# Minibinder design against a cyanophycin synthase-like domain

The target was the cyanophycin synthase-like N-terminal domain-containing protein from Coriobacteriales.

Target sequence: MPEILDIQKVSVGPRYVTARVRVADDAPLTTDQDLIGTTRIYNLMPEICDHVCLGDEGSTFKDAMPSTELPHLFEHVAVELMARSGIGGDISCGRTREVEDGDGRTFEVQLDCPDDVLTIGALSSAEWMMQWAFANDPDEPEPNVDATAQGLAQLVASLSEQPEESSGTEEAESEAGSDEAEDMTNTEDE

Starting binder: RYELVFVFRSPKNNYPESLDSKLGGYRFFRLLFRFPRTVSSAKDEDEYKAAVEEFAKELREVLQ

Co-folded model of the target and the binder:
Amino acid sequence: MPEILDIQKVSVGPRYVTARVRVADDAPLTTDQDLIGTTRIYNLMPEICDHVCLGDEGSTFKDAMPSTELPHLFEHVAVELMARSGIGGDISCGRTREVEDGDGRTFEVQLDCPDDVLTIGALSSAEWMMQWAFANDPDEPEPNVDATAQGLAQLVASLSEQPEESSGTEEAESEAGSDEAEDMTNTEDE
Amino acid sequence: RYELVFVFRSPKNNYPESLDSKLGGYRFFRLLFRFPRTVSSAKDEDEYKAAVEEFAKELREVLQ
């Protein structure tokens, strides 16, 4: 199975996640070079056409989608997955730029990070969906966008639970504040 | 050969030090990388729920 996009590095910060993404040598660099793959993404999630896009192509992604870099399309796929998850309220559009001094095929994709599991999961899910669309491997199932986004939300919720100390009587959330510095494992989450 | 560098600087999430190691970051990403294909392959609600529960259990183990 030829790779389309290769995620080389993921940096997780308090506000943003940044991924370094390389377009494989055999993959199209821009969407106008593979109209079939681009159409497959549109059919999965036509809503990305309404995303706010601050690039050179206009005010929404609709104008850019017919002729933009594959990492830029990948960004909007990840953003749509995060938006459908319902976590974090308003998800801003991301930002994609070519790496300075790169090989002409390496980009940085930056996303708002309301939750690191969600955001990394959205990046990895978007990569798989791009692979499905542009590699056209008959052995890969068609992506289920809603199931993926809702599944990511459920993973986030599950990881916020604190399983061990309460031995099954789960009334503990009443003490939300932090009396003192909680250590790094203050997991009950919000 | 897939080499991923995780850099975690979020004070909001309490990750164990093992996740900052190359091995821990690799396990975390590999689990999330397999997730969308697994849930997209689920044939009904019971398969879907079972898949999500299994991934949540595995992720909790990595994050301990």

All structures and binding outcomes here are predictions; none of these binders was made or assayed.

## Variant 1

V7R + N13I + N14V + R37W underperformed severely in silico. No reliable binding mode emerged. The mutations removed binder Arg37's salt bridge to target Glu140 and binder Asn13's hydrogen bond to target Asp116, either of which may have mattered.

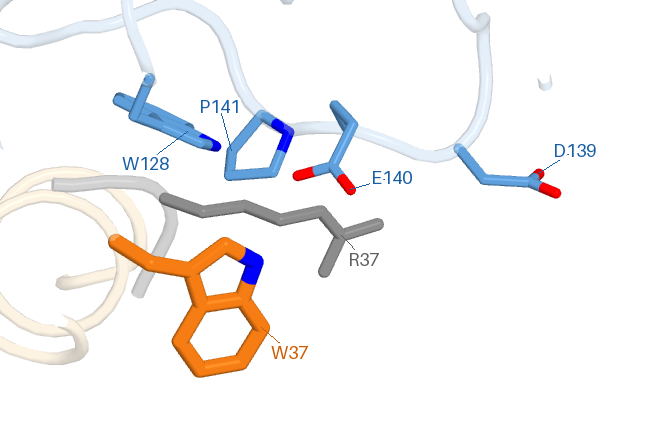
R37W beside target Trp128, Glu140 and Pro141, with the old side chain gray, the new one orange and target residues blue. Dashes in these pictures mark polar contacts in a single prediction; a bond that most other predictions lack is treated as absent in the text.

## Variant 2

F33M was superior by the score and became the working design. In the binder's second helix, Phe33 had touched target Ser124 and Glu127; methionine kept only Ser124, and the binder shifted. A flexible side chain may have eased the fit.

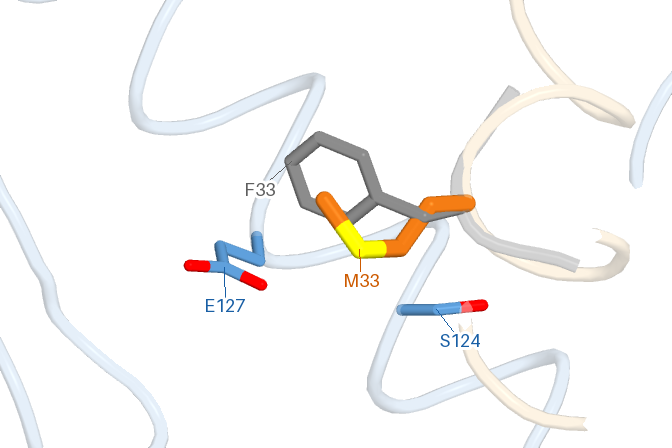
F33M near target Ser124 and Glu127.

## Variant 3

V5E scored about level with the working design and was not kept. This position on the binder's strand lost its contact with target Lys9, and the glutamate found no steady partner despite its complementary charge.

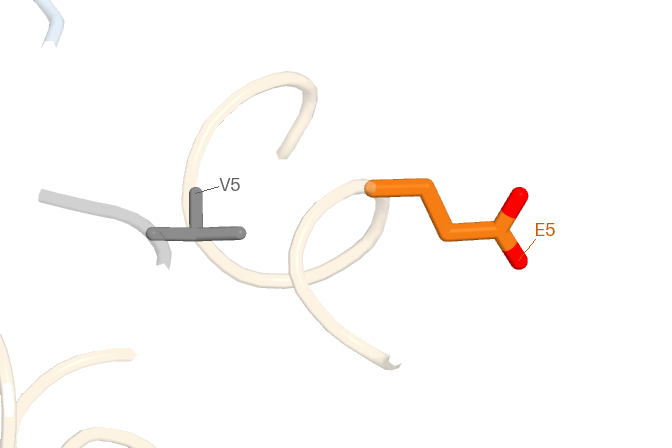
V5E, with the two binders overlaid and no target residue close enough to draw.

## Variant 4

F29H + S40I + E53Q + R60T was far inferior by the score. The complex could not be modelled with confidence. Binder Phe29 had covered target Ile7, Ile120 and Ser124, a largely greasy patch less suited to histidine. Binder Ser40 and Arg60 had hydrogen-bonded to target Asn144 and Ser158, respectively, so several losses were possible.

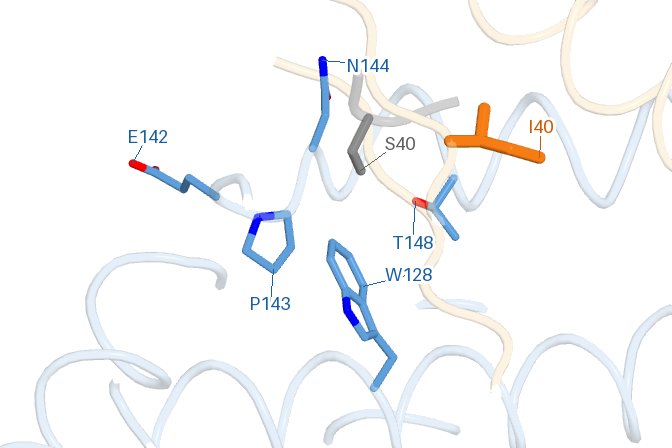
S40I overlaid on the earlier pose, near target Trp128, Asn144 and Thr148.

## Variant 5

M33Y performed about the same in silico, so methionine stayed. Tyrosine reached beyond target Ser124 to Glu127 and Trp128, but the binder moved and its Ser40 lost contact with Trp128, perhaps cancelling the gain.

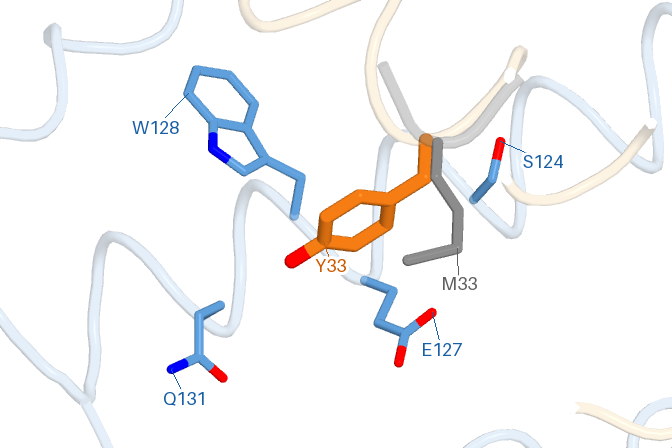
M33Y near target Ser124, Glu127 and Trp128.

## Variant 6

P16L + F29W + M33Y + Y48F outperformed the working design in silico and replaced it. Binder Trp29 put a larger ring on the same target patch. Binder Phe48 traded tyrosine's hydrogen bonds for packing along target Ala147, Gln150, Gly151 and Gln154. The binder's Leu16 and Tyr33 made little or no contact, and its Arg37 lost the salt bridge as the pose moved. Better aromatic packing was a plausible but unisolated cause.

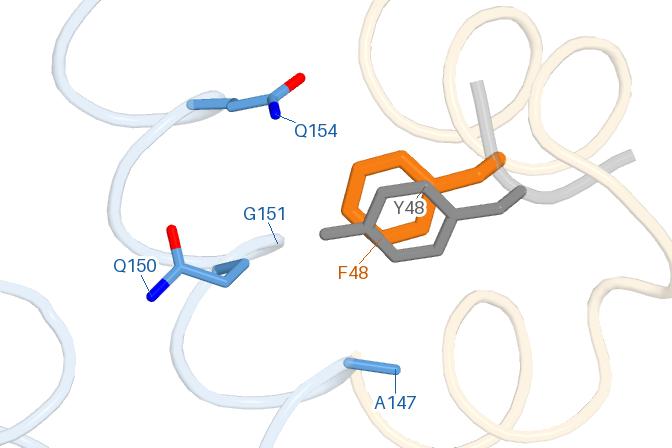
Y48F against target Ala147, Gln150, Gly151 and Gln154.

## Variant 7

V5E, in this new background, again left the score essentially unchanged and was set aside. Binder Val5 had only grazed the target strand; glutamate rested against target Lys9, while binder Leu32 lost target Val117.

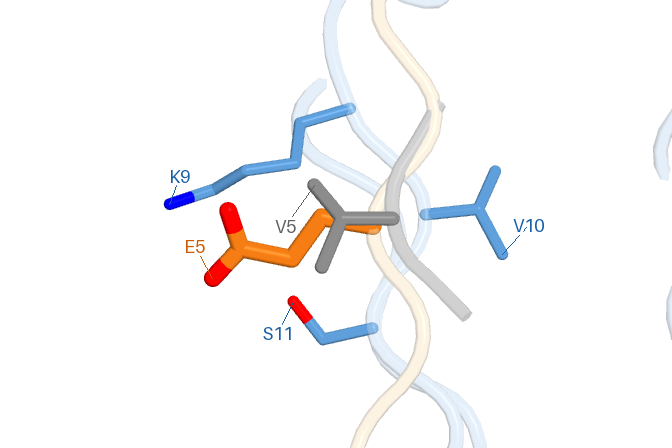
V5E beside target Lys9, Val10 and Ser11.

## Variant 8

P11R + F35N + V39A + S40M underperformed badly in silico. Its placement on the target was uncertain. Small, polar asparagine was probably a poor substitute for binder Phe35 against target Gly151, Leu152 and Leu155. Methionine also lacked the hydroxyl of binder Ser40, which had bonded to the backbone of target Asn144.

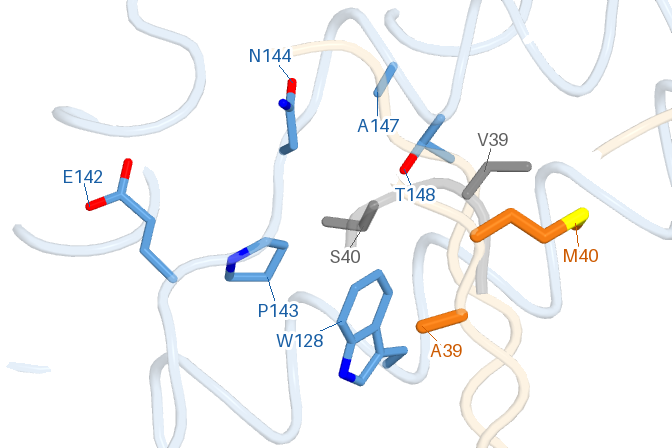
S40M and V39A overlaid on the earlier pose, near target Trp128, Asn144 and Thr148.

## Variant 9

By the score, F8Y + R9K + R37L + R60A was much inferior. No dependable pose was found. The two strand mutations were conservative, making the helical arginines likelier suspects: binder Arg37 had lain against target Trp128, and alanine could not reproduce binder Arg60's hydrogen bonds to target Ser158.

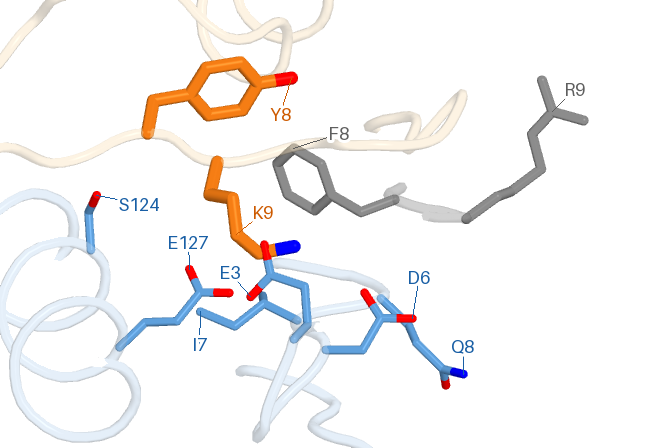
F8Y and R9K overlaid on the earlier pose, near target Asp6, Ile7 and Gln8.

## Variant 10

V5E + Y15R + F35H + P36A proved superior by the score and was carried forward. The binder repositioned, and its Glu5 made backbone hydrogen bonds with target Gln8 and Val10, pairing the strands. Binder His35 preserved phenylalanine's contacts, Ala36 stayed against target Ser125 and Trp128, and binder Arg15 just brushed target Leu159. Removing a proline may have relaxed the helix. V5E alone had twice been neutral, so it probably was not the sole cause.

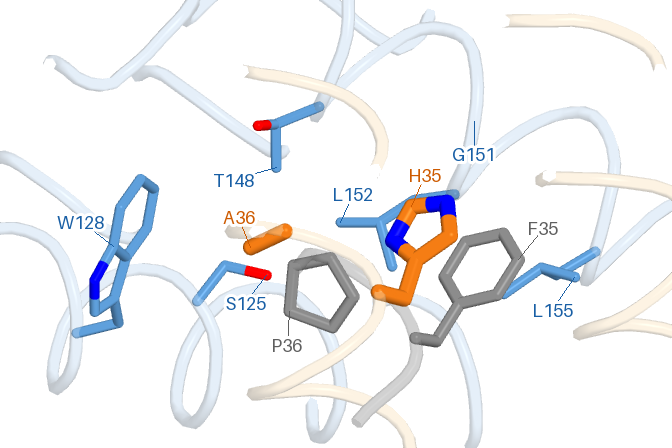
F35H and P36A near target Ser125, Trp128, Leu152 and Leu155.

## Variant 11

F28L + V52F + F55Y + A56Y underperformed by a wide margin in silico. Shortening binder Phe28 cost its contact with target Ile120. In the binder's third helix, Phe52 added target Leu155, Tyr56 reached target Ser158 and Tyr55 had no steady contact. Binder His35 lost target Gly151 and Leu152, suggesting that the extra bulk pushed the helices apart.

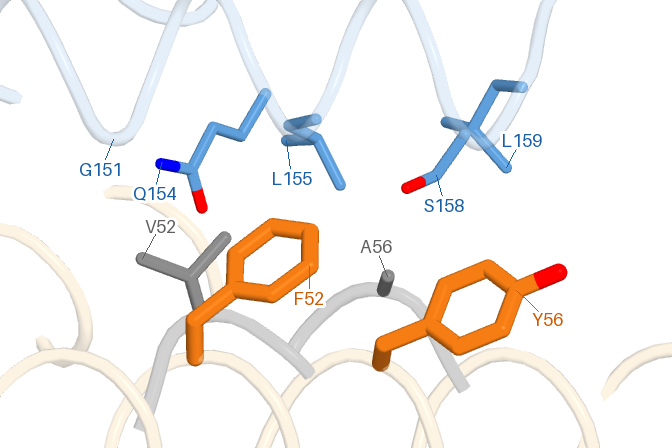
V52F and A56Y beside target Gln154, Leu155 and Ser158.

## Variant 12

E3N + T38A + F55Y + K57R outperformed in silico and became the working design. None of the mutated positions did more than graze the target, before or after. The gains lay elsewhere: binder Arg15 hydrogen-bonded to target Ser160, while binder Phe48 and Val52 picked up target Gln154 and Leu155, respectively. The effect was presumably indirect.

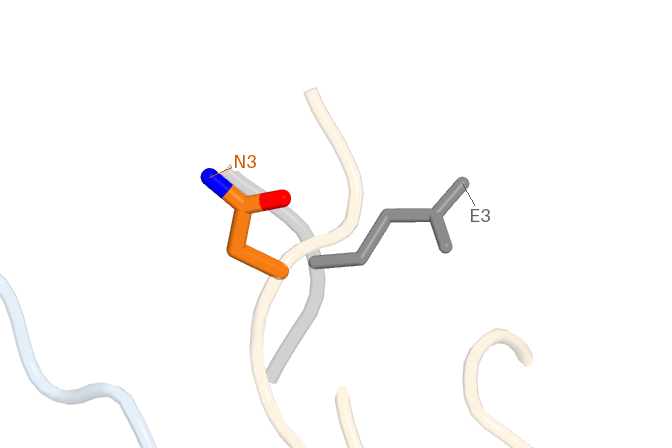
E3N, with no target residue close enough to draw.

## Variant 13

R15Y + H35N + S40V + L59H was greatly inferior by the score. The prediction settled on no trustworthy complex. Binder Arg15 had by then formed salt bridges with target Asp115 and Asp116, which tyrosine could not replace. The binder also gave up its Ser40 hydroxyl and His35 ring, and put a polar side chain against target Leu155 and Leu159.

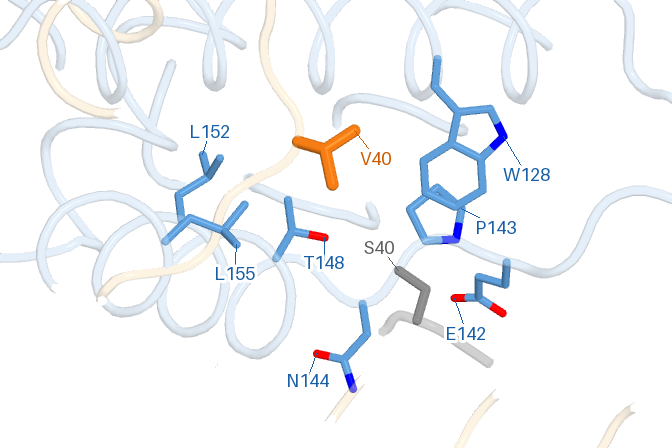
S40V overlaid on the earlier pose, near target Trp128, Asn144 and Thr148.

## Variant 14

In silico, R37N + V39S + S40R + F48Y underperformed heavily. Its binding mode was unresolved. Asparagine could not maintain binder Arg37's restored salt bridge to target Glu140, and arginine was probably too large for binder Ser40's place among target Trp128, Asn144 and Thr148. The binder's Ser39 and Tyr48 also added polarity where target Ala147 had been covered.

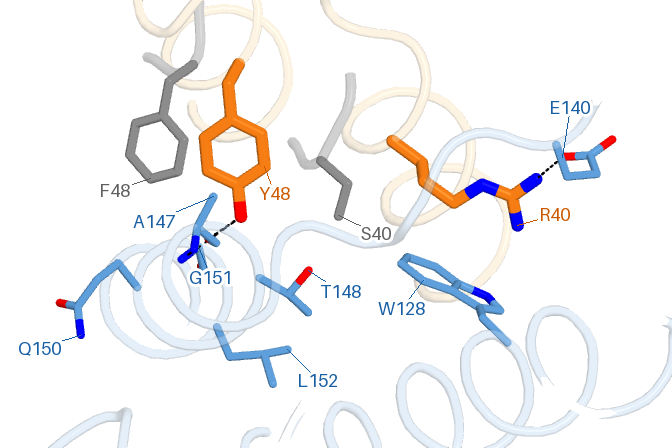
F48Y and S40R near target Trp128, Ala147, Thr148 and Gly151.

## Variant 15

L4V + F6M + R9V + V39L was inferior by the score. Binder Val4 no longer reached target Lys9, and binder Met6 kept target Val10 but lost Ile120, thinning the packing around the strand. Binder Val9 retained its backbone bond, while Leu39 exchanged target Ala147 for Gly151.

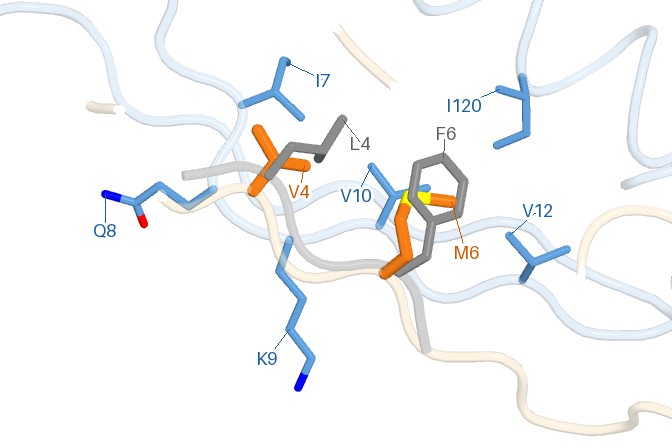
L4V and F6M near target Ile7, Lys9, Val10 and Ile120.

## Variant 16

R9I underperformed the working design in silico. The backbone hydrogen bond to target Val12 survived, so the contacts did not explain the decline. Losing a positive charge near an acidic target was one possibility.

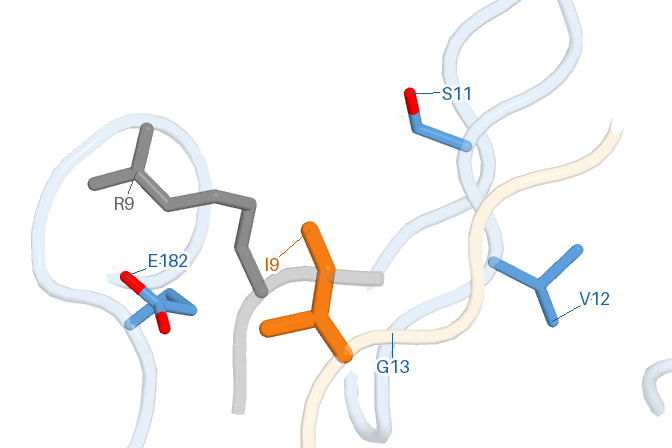
R9I near target Ser11, Val12 and Gly13.

## Variant 17

W29N alone was far inferior by the score. Binder Trp29 had spanned target Ile7, Val10, Ile120 and Leu123, between strand and helix. Asparagine still hydrogen-bonded to target Ser124 and Glu127 but left that nonpolar patch, suggesting that burial mattered more here than polar bonds.

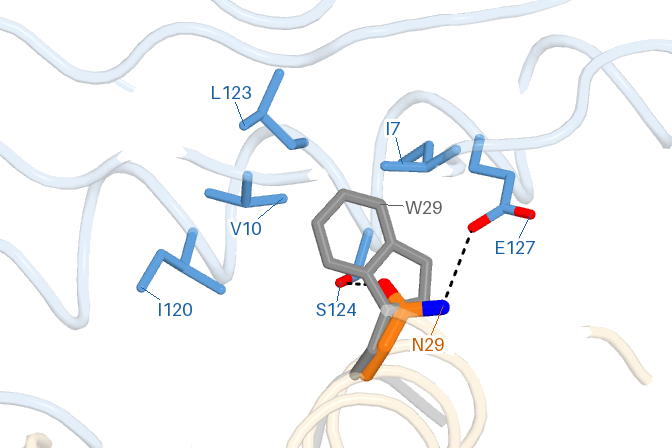
W29N among target Ile7, Val10, Ile120, Leu123, Ser124 and Glu127.

## Variant 18

V52A underperformed sharply in silico. Binder Val52 had packed against target Gln154 and Leu155; alanine only skimmed Gln154, and binder Arg60 lost target Leu159. The missing methyl groups probably loosened the third helix's fit.

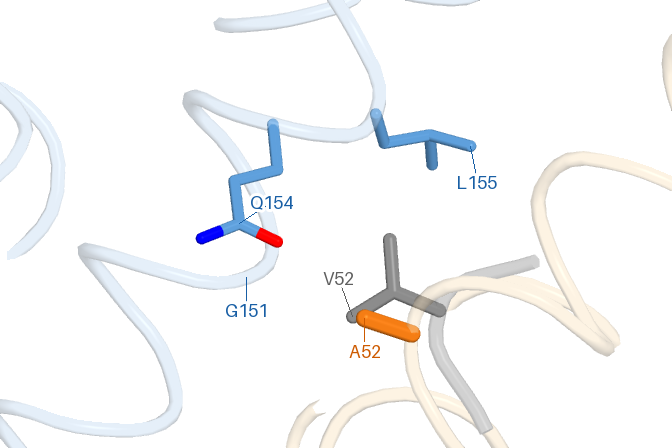
V52A beside target Gly151, Gln154 and Leu155.

## The final design and what the predictions favor

Variant 12 was best overall, far superior to the start by the score and with a confidently predicted interface. It combined the mutations of variants 6, 10 and 12, with Tyr33 superseding Met33.

Final binder: RYNLEFVFRSPKNNRLESLDSKLGGYRFWRLLYRHARAVSSAKDEDEFKAAVEEYARELREVLQ

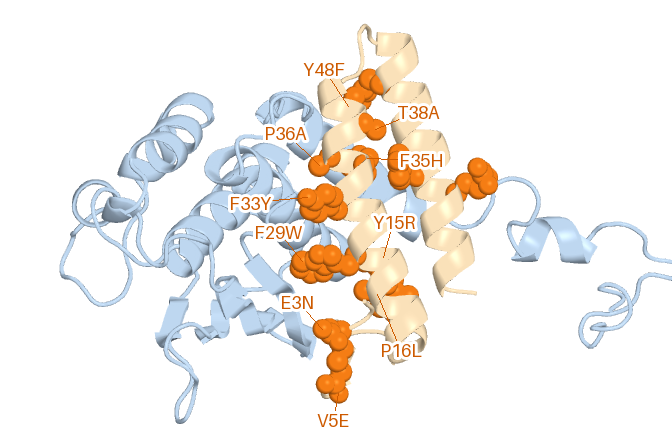
The final complex, with the target pale blue, the binder pale orange and side chains changed from the start as orange spheres.

The predictions favored a binder strand paired with target Gln8 to Val12, and helices covering the nonpolar surfaces around target Ile120 and Leu155. Single mutations gave the clearest evidence: binder position 29 needed a large aromatic, position 52 more bulk than alanine, and position 9 preferred arginine to isoleucine.

Evidence from combined mutations was less certain. It favored keeping the binder's Phe6 and Phe28 on target Ile120, a ring at binder position 35, and binder Phe48 and Leu59 along the target's Ala147 to Leu159 helix. The binder's polar anchors were Arg15 at target Asp115 and Asp116, Arg37 at Glu140, Arg60 at Ser158, and a small Ser40 at Asn144. Every variant replacing Arg37, Ser40 or Arg60 lost its reliable pose. The predictions argued against removing those anchors, putting asparagine on the nonpolar patches, or crowding binder positions 52 and 56 with aromatics.